The target is a polyketide cyclase/dehydrase/lipid transport protein from Herbaspirillum.

Target sequence: MSAPLPVLVLHVTLPVAAAQAYAFLADPRNMAQWASGLGQGLTQEGGAWVAEGETGKVSIRFAEPNPYGVLDHEVTLPGGARVAVPMRVVANGDAASELTFILFRQPGMDDKKFAEDAQWVMHDLQALQRLLSPPADSAGQAAAPAP

Starting nanobody (VHH), numbered sequentially along the chain: QVQLQESGGGLVAAGGSLRLSCAASGNIDRLYVMGWYRQAPGKERELVASIAEGGTTKYADSVKGRFTISRDNAKNTVYLAMASLKPEDTAVYYCAAMDYYYPFRAYVEEKDYDYWGQGTQVTVSS

This is the structural model for those sequences.
Amino acid sequence: MSAPLPVLVLHVTLPVAAAQAYAFLADPRNMAQWASGLGQGLTQEGGAWVAEGETGKVSIRFAEPNPYGVLDHEVTLPGGARVAVPMRVVANGDAASELTFILFRQPGMDDKKFAEDAQWVMHDLQALQRLLSPPADSAGQAAAPAP
Amino acid sequence: QVQLQESGGGLVAAGGSLRLSCAASGNIDRLYVMGWYRQAPGKERELVASIAEGGTTKYADSVKGRFTISRDNAKNTVYLAMASLKPEDTAVYYCAAMDYYYPFRAYVEEKDYDYWGQGTQVTVSS
Repeated sequence: MSAPLPVLVLHVTLPVAAAQAYAFLADPRNMAQWASGLGQGLTQEGGAWVAEGETGKVSIRFAEPNPYGVLDHEVTLPGGARVAVPMRVVANGDAASELTFILFRQPGMDDKKFAEDAQWVMHDLQALQRLLSPPADSAGQAAAPAP
Repeated sequence: QVQLQESGGGLVAAGGSLRLSCAASGNIDRLYVMGWYRQAPGKERELVASIAEGGTTKYADSVKGRFTISRDNAKNTVYLAMASLKPEDTAVYYCAAMDYYYPFRAYVEEKDYDYWGQGTQVTVSS
């Protein structure tokens, strides 16, 4: 007998076009640059992407490449629990984009813990926003060269 | 909402053994990581051992080979079997536990633990 979980829809405006945001976010090798708790990043093991540390193996399966901005992923925790993380990026004009993150309140979680989880999600989304922003002191200057 | 209750501390001679237990109760769904920290007088609290729900363990170097952590997930209980005890092991031992929460961590620090017990004294006489 399962009722729907409570949910928050969290979001951030990214200062890059949707295609650029999607290309960055769809690459699992970039995830540890903005998402907390993954150490030095993910490495590929078969069809999954893995961070292995003192909790054991955290494994992530990403949505297939798609033209719709879908960035859903599923996290498998070391104990075998699986957590869906629905994400999507859409255009917000031709030079900005909107990223959404759906956060489900897990069974047994009280309001304080759920609010703490939401704060961590926003912390990571804001880190992503800063990562994709040009340096403040170079506003109006030539863009940094791509490697 | 979650309460941790340690038991099994006491006085023991050097070279002896003790087994600590910690039972979690309250409004819990499941605990991602459980562990033991200790604090000797005048020292900072330090990790002794931790165990994730999936069985992965971590030990402080000073206790490797002497201490064994285990857990019973059905009972939300963690155990610390301590052998070959030394006077340096004298401390208050604290049970700690961490819920599942975002971010989904492979790496855990002391500040990430959500629940703490009140501590149990272990005293090792020379």

All structures and outcomes here come from computational prediction, and none has been measured in an experiment.

## Variant 1: Asp29Val and Tyr100Gln

Together, Asp29Val in CDR1 and Tyr100Gln in CDR3 are predicted to boost binding over the starting design. Tyr100 lies against target Leu77, whereas the smaller, polar Gln100 rests on Trp120 in a target helix and forms a hydrogen bond with it. Asp29 only grazes target Pro107, and Val29 extends this light contact along the loop to Gly108 and Met109. Elsewhere, binder Asn27 gains a hydrogen bond to target Asp110, binder Asp99 a salt bridge with target Lys113, and binder Tyr101 a contact with target Val83. This comparison cannot divide the credit between the edits. Both are carried forward into the parent, the best design so far, on which the next variant is built.

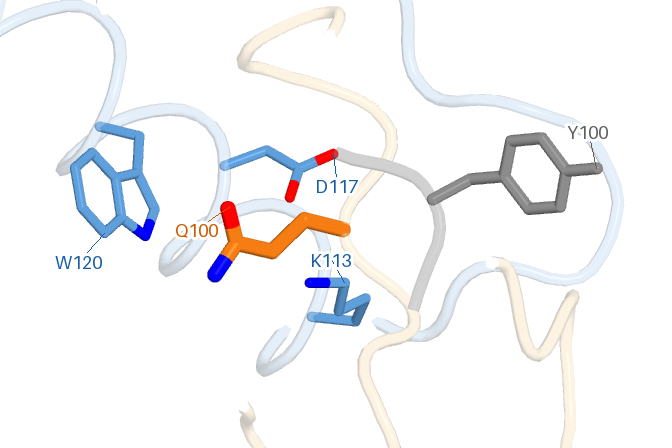
Tyr100Gln beside target Lys113, Asp117 and Trp120, with the old binder laid onto the new pose, the old side chain gray, the new one orange and target residues blue. Here and below, any dashes link polar atoms that lie close in one sampled model; the text goes by what most predictions agree on, which may be fewer bonds.

## Variant 2: Tyr32Glu and Tyr107Leu

The variant with Tyr32Glu in CDR1 and Tyr107Leu in CDR3 scores far below the parent. Binder Tyr107 bridges two target loops, touching Leu38, Gly39, Glu52 and Gly53 and hydrogen-bonding to the backbones of Gly37 and Glu52. Leu107 merely brushes target Glu54. The pose shifts, and binder Asn27 and Gln100 lose their hydrogen bonds to the target. Position 32 makes no stable contact before or after, so the missing ring at 107 is the likelier cause, although the edits are not separated here.

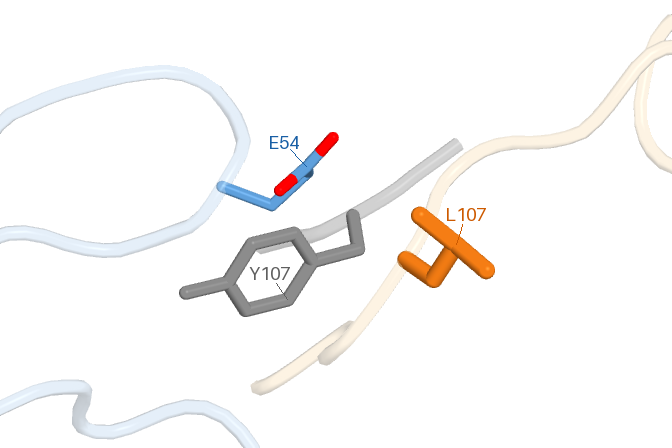
Tyr107Leu near target Glu54, with the old binder superimposed on the new pose.

## Variant 3: Gln100Glu and Tyr102Lys

Introducing two charges into CDR3, through Gln100Glu and Tyr102Lys, gives a large predicted loss. In the parent, Gln100 bonds to target Trp120, while Tyr102 lies against target Phe101, Trp120, Val121 and Asp124, with a hydrogen bond to the last. The variant cannot be placed reliably on the target, so there are no new contacts to explain the loss or assign it to either edit.

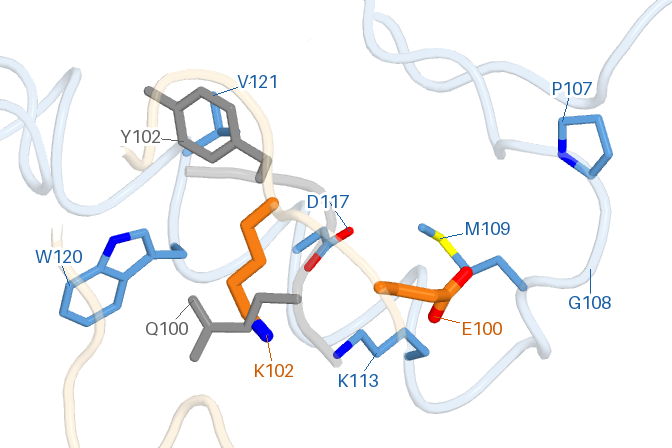
Gln100Glu and Tyr102Lys with target Pro107, Gly108, Met109, Lys113, Asp117, Trp120 and Val121.

## Variant 4: Tyr32Met and Gln100Asn

The predicted effect of Tyr32Met with Gln100Asn is negative. Asparagine keeps the amide but is one methylene shorter, and it gives up target Trp120 for faint contact with Lys113 and Asp117. Binder Met32 and Val33 now touch target Thr55, while binder Asn27 loses its bond to target Asp110. Insufficient reach at position 100 is a plausible explanation, but the methionine may also contribute.

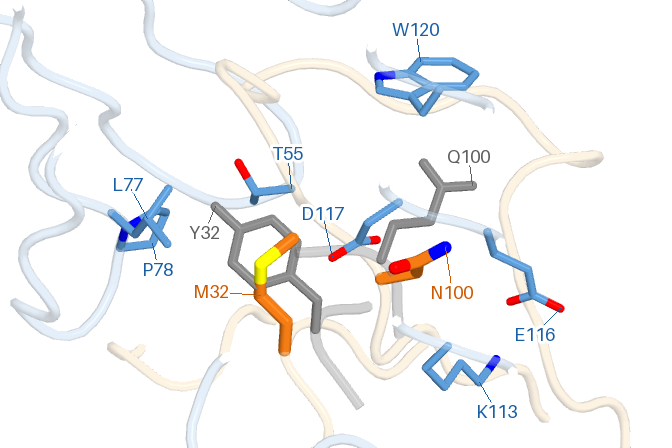
Tyr32Met and Gln100Asn with target residues including Thr55, Lys113, Asp117 and Trp120.

## Variant 5: Tyr102Phe

Tyr102Phe, which removes only a hydroxyl group, is predicted to diminish binding. The hydrogen bond to target Asp124 disappears, and the ring moves along the target helix from Trp120 and Val121 to Lys113, Glu116 and Asp117. As the pose shifts, binder Asp99 loses its salt bridge and Asn27 its hydrogen bond. The hydroxyl may therefore help to position a ring at this site, which need not mean that a ring is required.

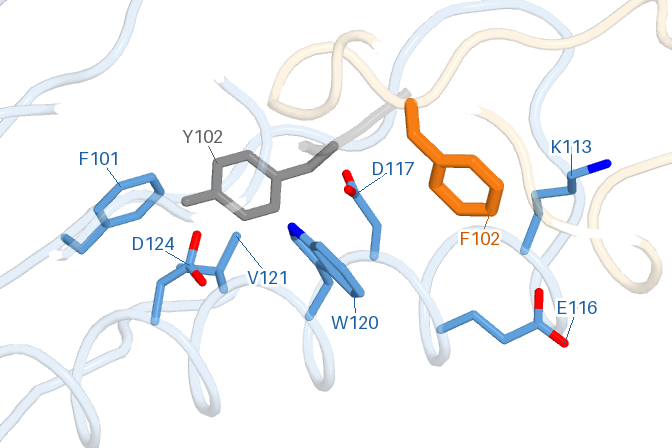
Tyr102Phe with target Phe101, Lys113, Glu116, Asp117, Trp120, Val121 and Asp124.

## Variant 6: Tyr32Phe

Removing a hydroxyl in CDR1, through Tyr32Phe, brings a predicted gain. Neither ring holds a persistent contact with the target. The neighbouring binder residue Val33 gains contact with target Thr55, and binder Gln100 stays against target Trp120 but loses its hydrogen bond. These changes do not clearly explain the gain, though a less polar ring might let the binder's loops settle differently. Phe32 joins Val29 and Gln100 in the parent.

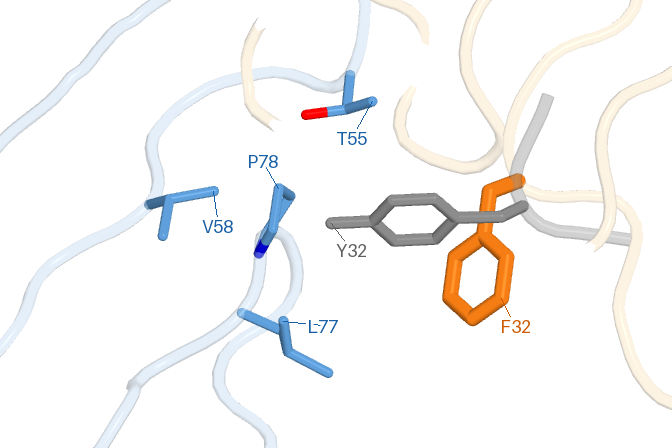
Tyr32Phe with target Thr55, Val58, Leu77 and Pro78.

## Variant 7: Glu53Ser and Phe104Tyr

With Glu53Ser in CDR2 and Phe104Tyr in CDR3, the design scores below the parent. Binder position 53 has no lasting target contact in either form. Phe104 occupies a hydrophobic patch formed by target Val75, Leu77, Val83 and Val85. Tyr104 keeps Val75 but otherwise sits among target Met31, Ala35, Leu38, Ile60, His73 and Phe101, hydrogen-bonding to His73. Binder Asp99 also loses its salt bridge. Leaving the aliphatic patch may cost more than the new bond returns, although an effect of Ser53 cannot be excluded.

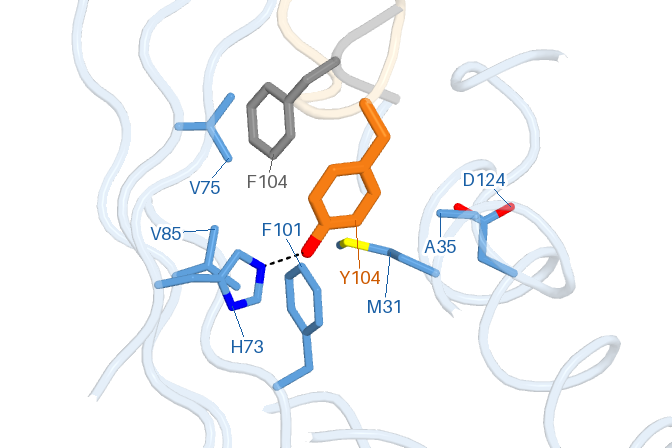
Phe104Tyr with target residues including Met31, Ala35, His73, Val75 and Val85.

## Variant 8: Pro103Phe

Pro103Phe in CDR3 has a strongly negative predicted effect. The proline sits against target Ser36 and Trp120, whereas the phenylalanine reaches target Val83, Val85, Phe101 and Leu103, overlapping the patch that binder Phe104 uses in the parent. Binder Gln100 separates from target Trp120, and binder Tyr101 from target Gln106 and Met109. Because proline restricts the backbone, it probably supports a loop shape that the bulkier, less constrained residue disturbs.

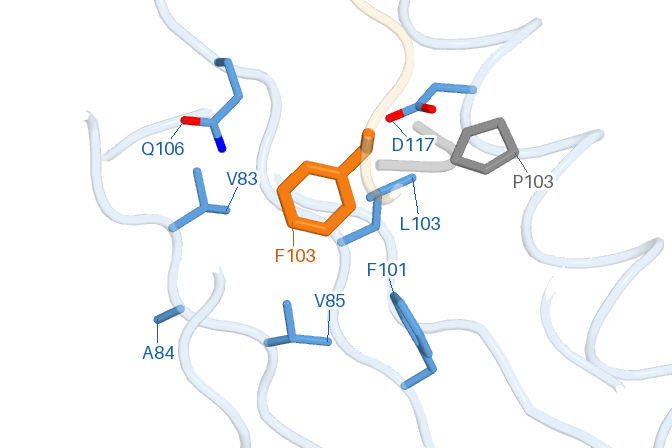
Pro103Phe with target residues including Val83, Val85, Phe101, Leu103 and Asp117.

## Variant 9: Gln100Tyr

Restoring the starting residue through Gln100Tyr is predicted to diminish binding sharply. The side chain leaves target Trp120 and returns to Leu77, and the pose shifts. Binder Tyr101 loses its own contact with that leucine, binder Phe104 loses target Val85, and binder Asp114 comes close to the similarly charged target Glu116. A ring at 100 appears to compete with its neighbour for the same surface. This single edit shows that glutamine is preferred over tyrosine here, and suggests that it contributed to the gain in variant 1.

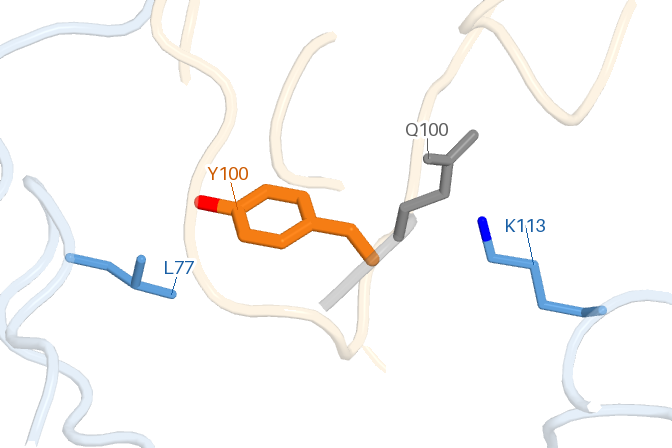
Gln100Tyr near target Leu77 and Lys113, with the old binder overlaid on the new pose.

## Variant 10: Tyr102Asp

Tyr102Asp scores about level with the parent. The ring's contacts and the hydrogen bond to target Asp124 are gone, and the new carboxylate sits near that same acidic residue, which would normally be unfavourable. Gains elsewhere may compensate: binder Val29 meets target Met109, binder Thr56 meets target Gly56, and binder Tyr101 forms a backbone hydrogen bond with target Asp117. Tyrosine is thus replaceable, although the contacts do not fully explain why aspartate is tolerated when phenylalanine is not. The parent keeps Tyr102.

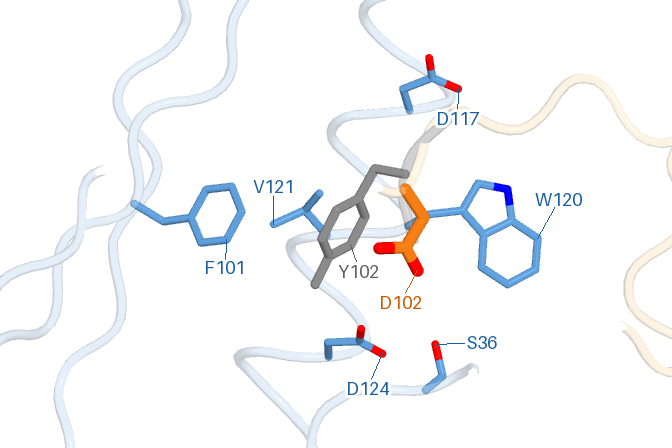
Tyr102Asp with target Ser36, Phe101, Asp117, Trp120, Val121 and Asp124.

## Variant 11: Tyr101Thr

The CDR3 edit Tyr101Thr leads to a predicted loss. Tyrosine spans target Leu77, Gln106 and Met109, whereas the short threonine forms hydrogen bonds with target Lys113 and Asp117. Binder Phe104 also loses contact with target Val85. Bonds to charged groups must compete with water, so they may be a poor exchange for the surface a ring covers.

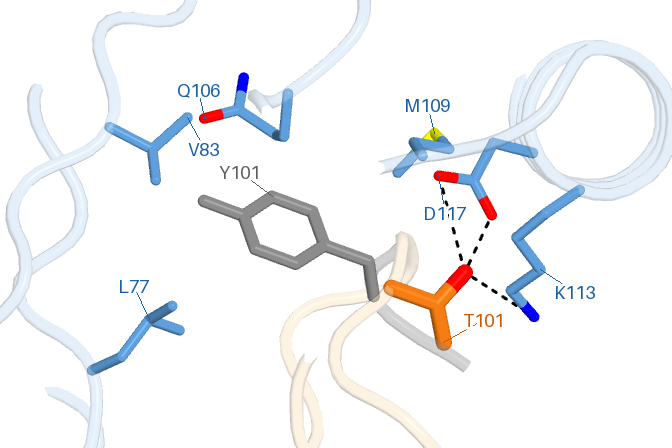
Tyr101Thr with target Leu77, Val83, Gln106, Met109, Lys113 and Asp117.

## Variant 12: Phe104Tyr and Tyr107Phe

The combination of Phe104Tyr and Tyr107Phe scores below the parent. Tyr104 again leaves most of the aliphatic patch and bonds to target His73. Phe107 preserves the tyrosine's contacts with both target loops and the backbone bond to Gly37, losing only the hydrogen bond to the backbone of target Glu52. The larger rearrangement points to position 104, but either edit could contribute.

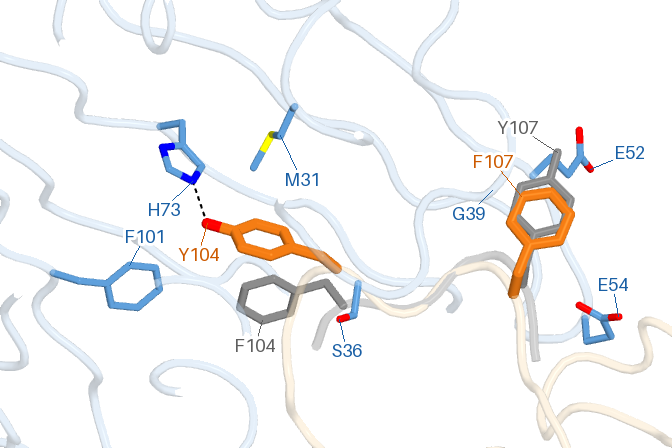
Phe104Tyr and Tyr107Phe with target residues including Met31, Gly39, Glu52 and His73.

## Variant 13: Tyr107Leu

On its own, Tyr107Leu produces a large predicted loss. The parent's ring lies against target Gly37, Leu38, Gly39, Glu52 and Gly53, but with leucine no dependable arrangement of the complex emerges. Glycine-rich loops expose flat stretches of backbone, which plausibly suit an aromatic ring better than a branched side chain. This edit could therefore have been enough to cause the loss in variant 2.

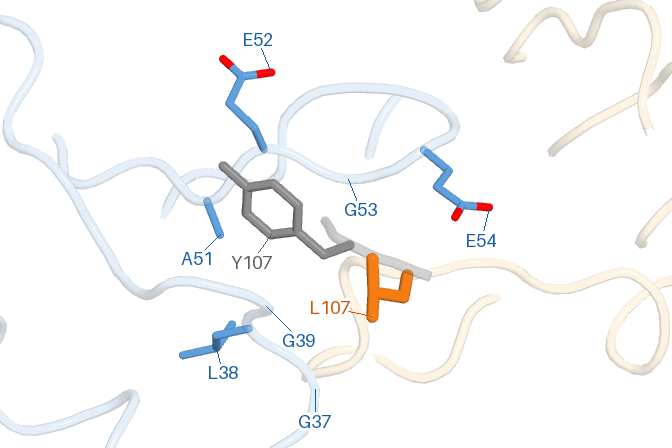
Tyr107Leu with target Gly37 to Gly39 and Ala51 to Glu54.

## Variant 14: Phe32Tyr and Gln100Trp

Pairing the reversion Phe32Tyr with Gln100Trp is predicted to diminish binding greatly. Trp100 abandons target Trp120 for Leu77, Val83, Gln106 and Met109, and binder Tyr101 loses its hold on that surface. Tyr32 only skims target Leu77 and Pro78. The displacement resembles that in variant 9 and supports the idea of competing rings, although undoing the favourable Phe32 edit may account for part of the loss.

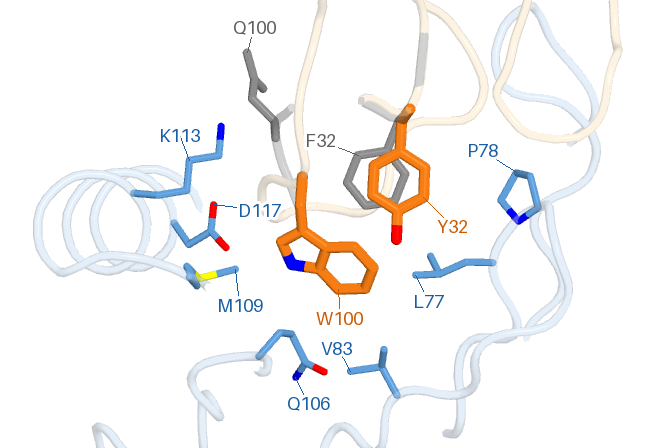
Phe32Tyr and Gln100Trp with target residues including Leu77, Pro78, Val83, Gln106 and Met109, the old binder laid onto the new pose.

## Variant 15: Ala52Gly

For Ala52Gly in CDR2, the predicted effect is positive. Alanine rests against target Thr55, whereas glycine makes only glancing contact with target Glu54 and Thr55, and binder Val33 also loses touch with that threonine. The contacts alone do not account for a gain. Removing the methyl group may give the target loop more room or let the CDR2 backbone relax. Gly52 is carried into the new parent.

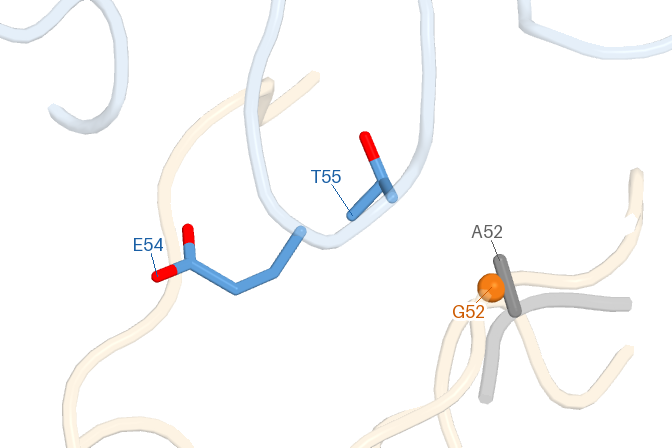
Ala52Gly beside target Glu54 and Thr55.

## Variant 16: Phe104Tyr

Made alone, Phe104Tyr scores below the parent. The ring once more gives up target Leu77, Val83 and Val85 for a site that includes Met31, Trp34, Ala35 and Ile60, with a hydrogen bond to target His73 and a backbone bond to Gly37. Its binder neighbours Tyr101, Tyr102 and Pro103 lose contact with target Val83, Asp117 and Trp120, respectively. The added hydroxyl is thus sufficient for a loss, probably because relocating the ring unsettles the rest of CDR3.

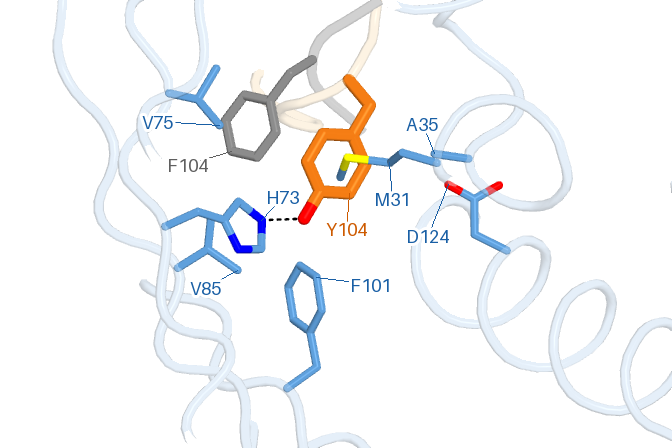
Phe104Tyr with target Met31, Ala35, His73, Val75, Val85, Phe101 and Asp124.

## The resulting design and the target's preferences

The best design is variant 15, which carries Asp29Val, Tyr32Phe, Ala52Gly and Tyr100Gln. It scores far above the starting nanobody, and its interface is predicted with confidence.

Final sequence: QVQLQESGGGLVAAGGSLRLSCAASGNIVRLFVMGWYRQAPGKERELVASIGEGGTTKYADSVKGRFTISRDNAKNTVYLAMASLKPEDTAVYYCAAMDQYYPFRAYVEEKDYDYWGQGTQVTVSS

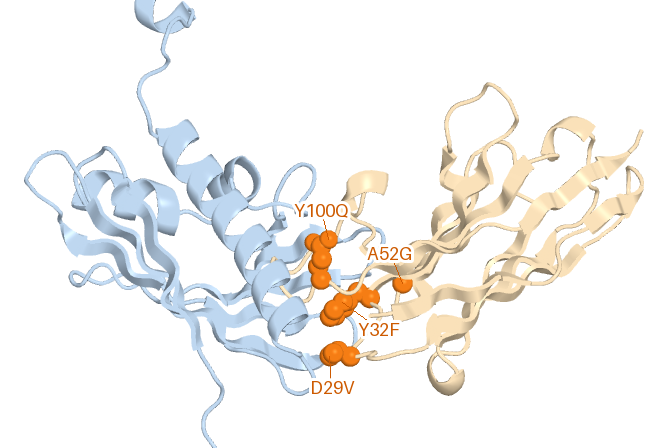
The whole final complex, with the target pale blue, the binder pale orange and the side chains that differ from the start as orange spheres.

The predictions favour an interface carried mainly by CDR3. Binder position 107 calls for an aromatic ring, with tyrosine the best supported, against the target loops around Gly37 and Gly53, while the backbone of binder residues 105 to 108 hydrogen-bonds to those loops. Position 104 prefers nonpolar phenylalanine on target Val75, Leu77, Val83 and Val85. Binder Tyr101 supplies a broad ring across target Leu77, Val83, Gln106 and Met109, and binder Pro103 a compact, rigid residue against target Ser36 and Trp120. Around this core, binder Lys58 and Asp99 form salt bridges with target Glu54 and Lys113, and binder Asn27 bonds to target Asp110, although no edit tests these pairs directly.

At binder position 100, glutamine is favoured, perhaps because it leaves room for Tyr101, since its own contact with target Trp120 does not persist in the final design. Phe32 and Gly52 are also preferred, for reasons the contacts leave unclear, though Phe32 does touch target Leu77 in the final complex. Val29 is retained without a separate test, and position 102 accepts tyrosine or aspartate.

The predictions argue against large rings at binder positions 100 and 103, threonine at 101, phenylalanine at 102, tyrosine at 104 and leucine at 107. At both 101 and 104, they favour keeping an aromatic ring on its hydrophobic patch over trading that fit for new hydrogen bonds.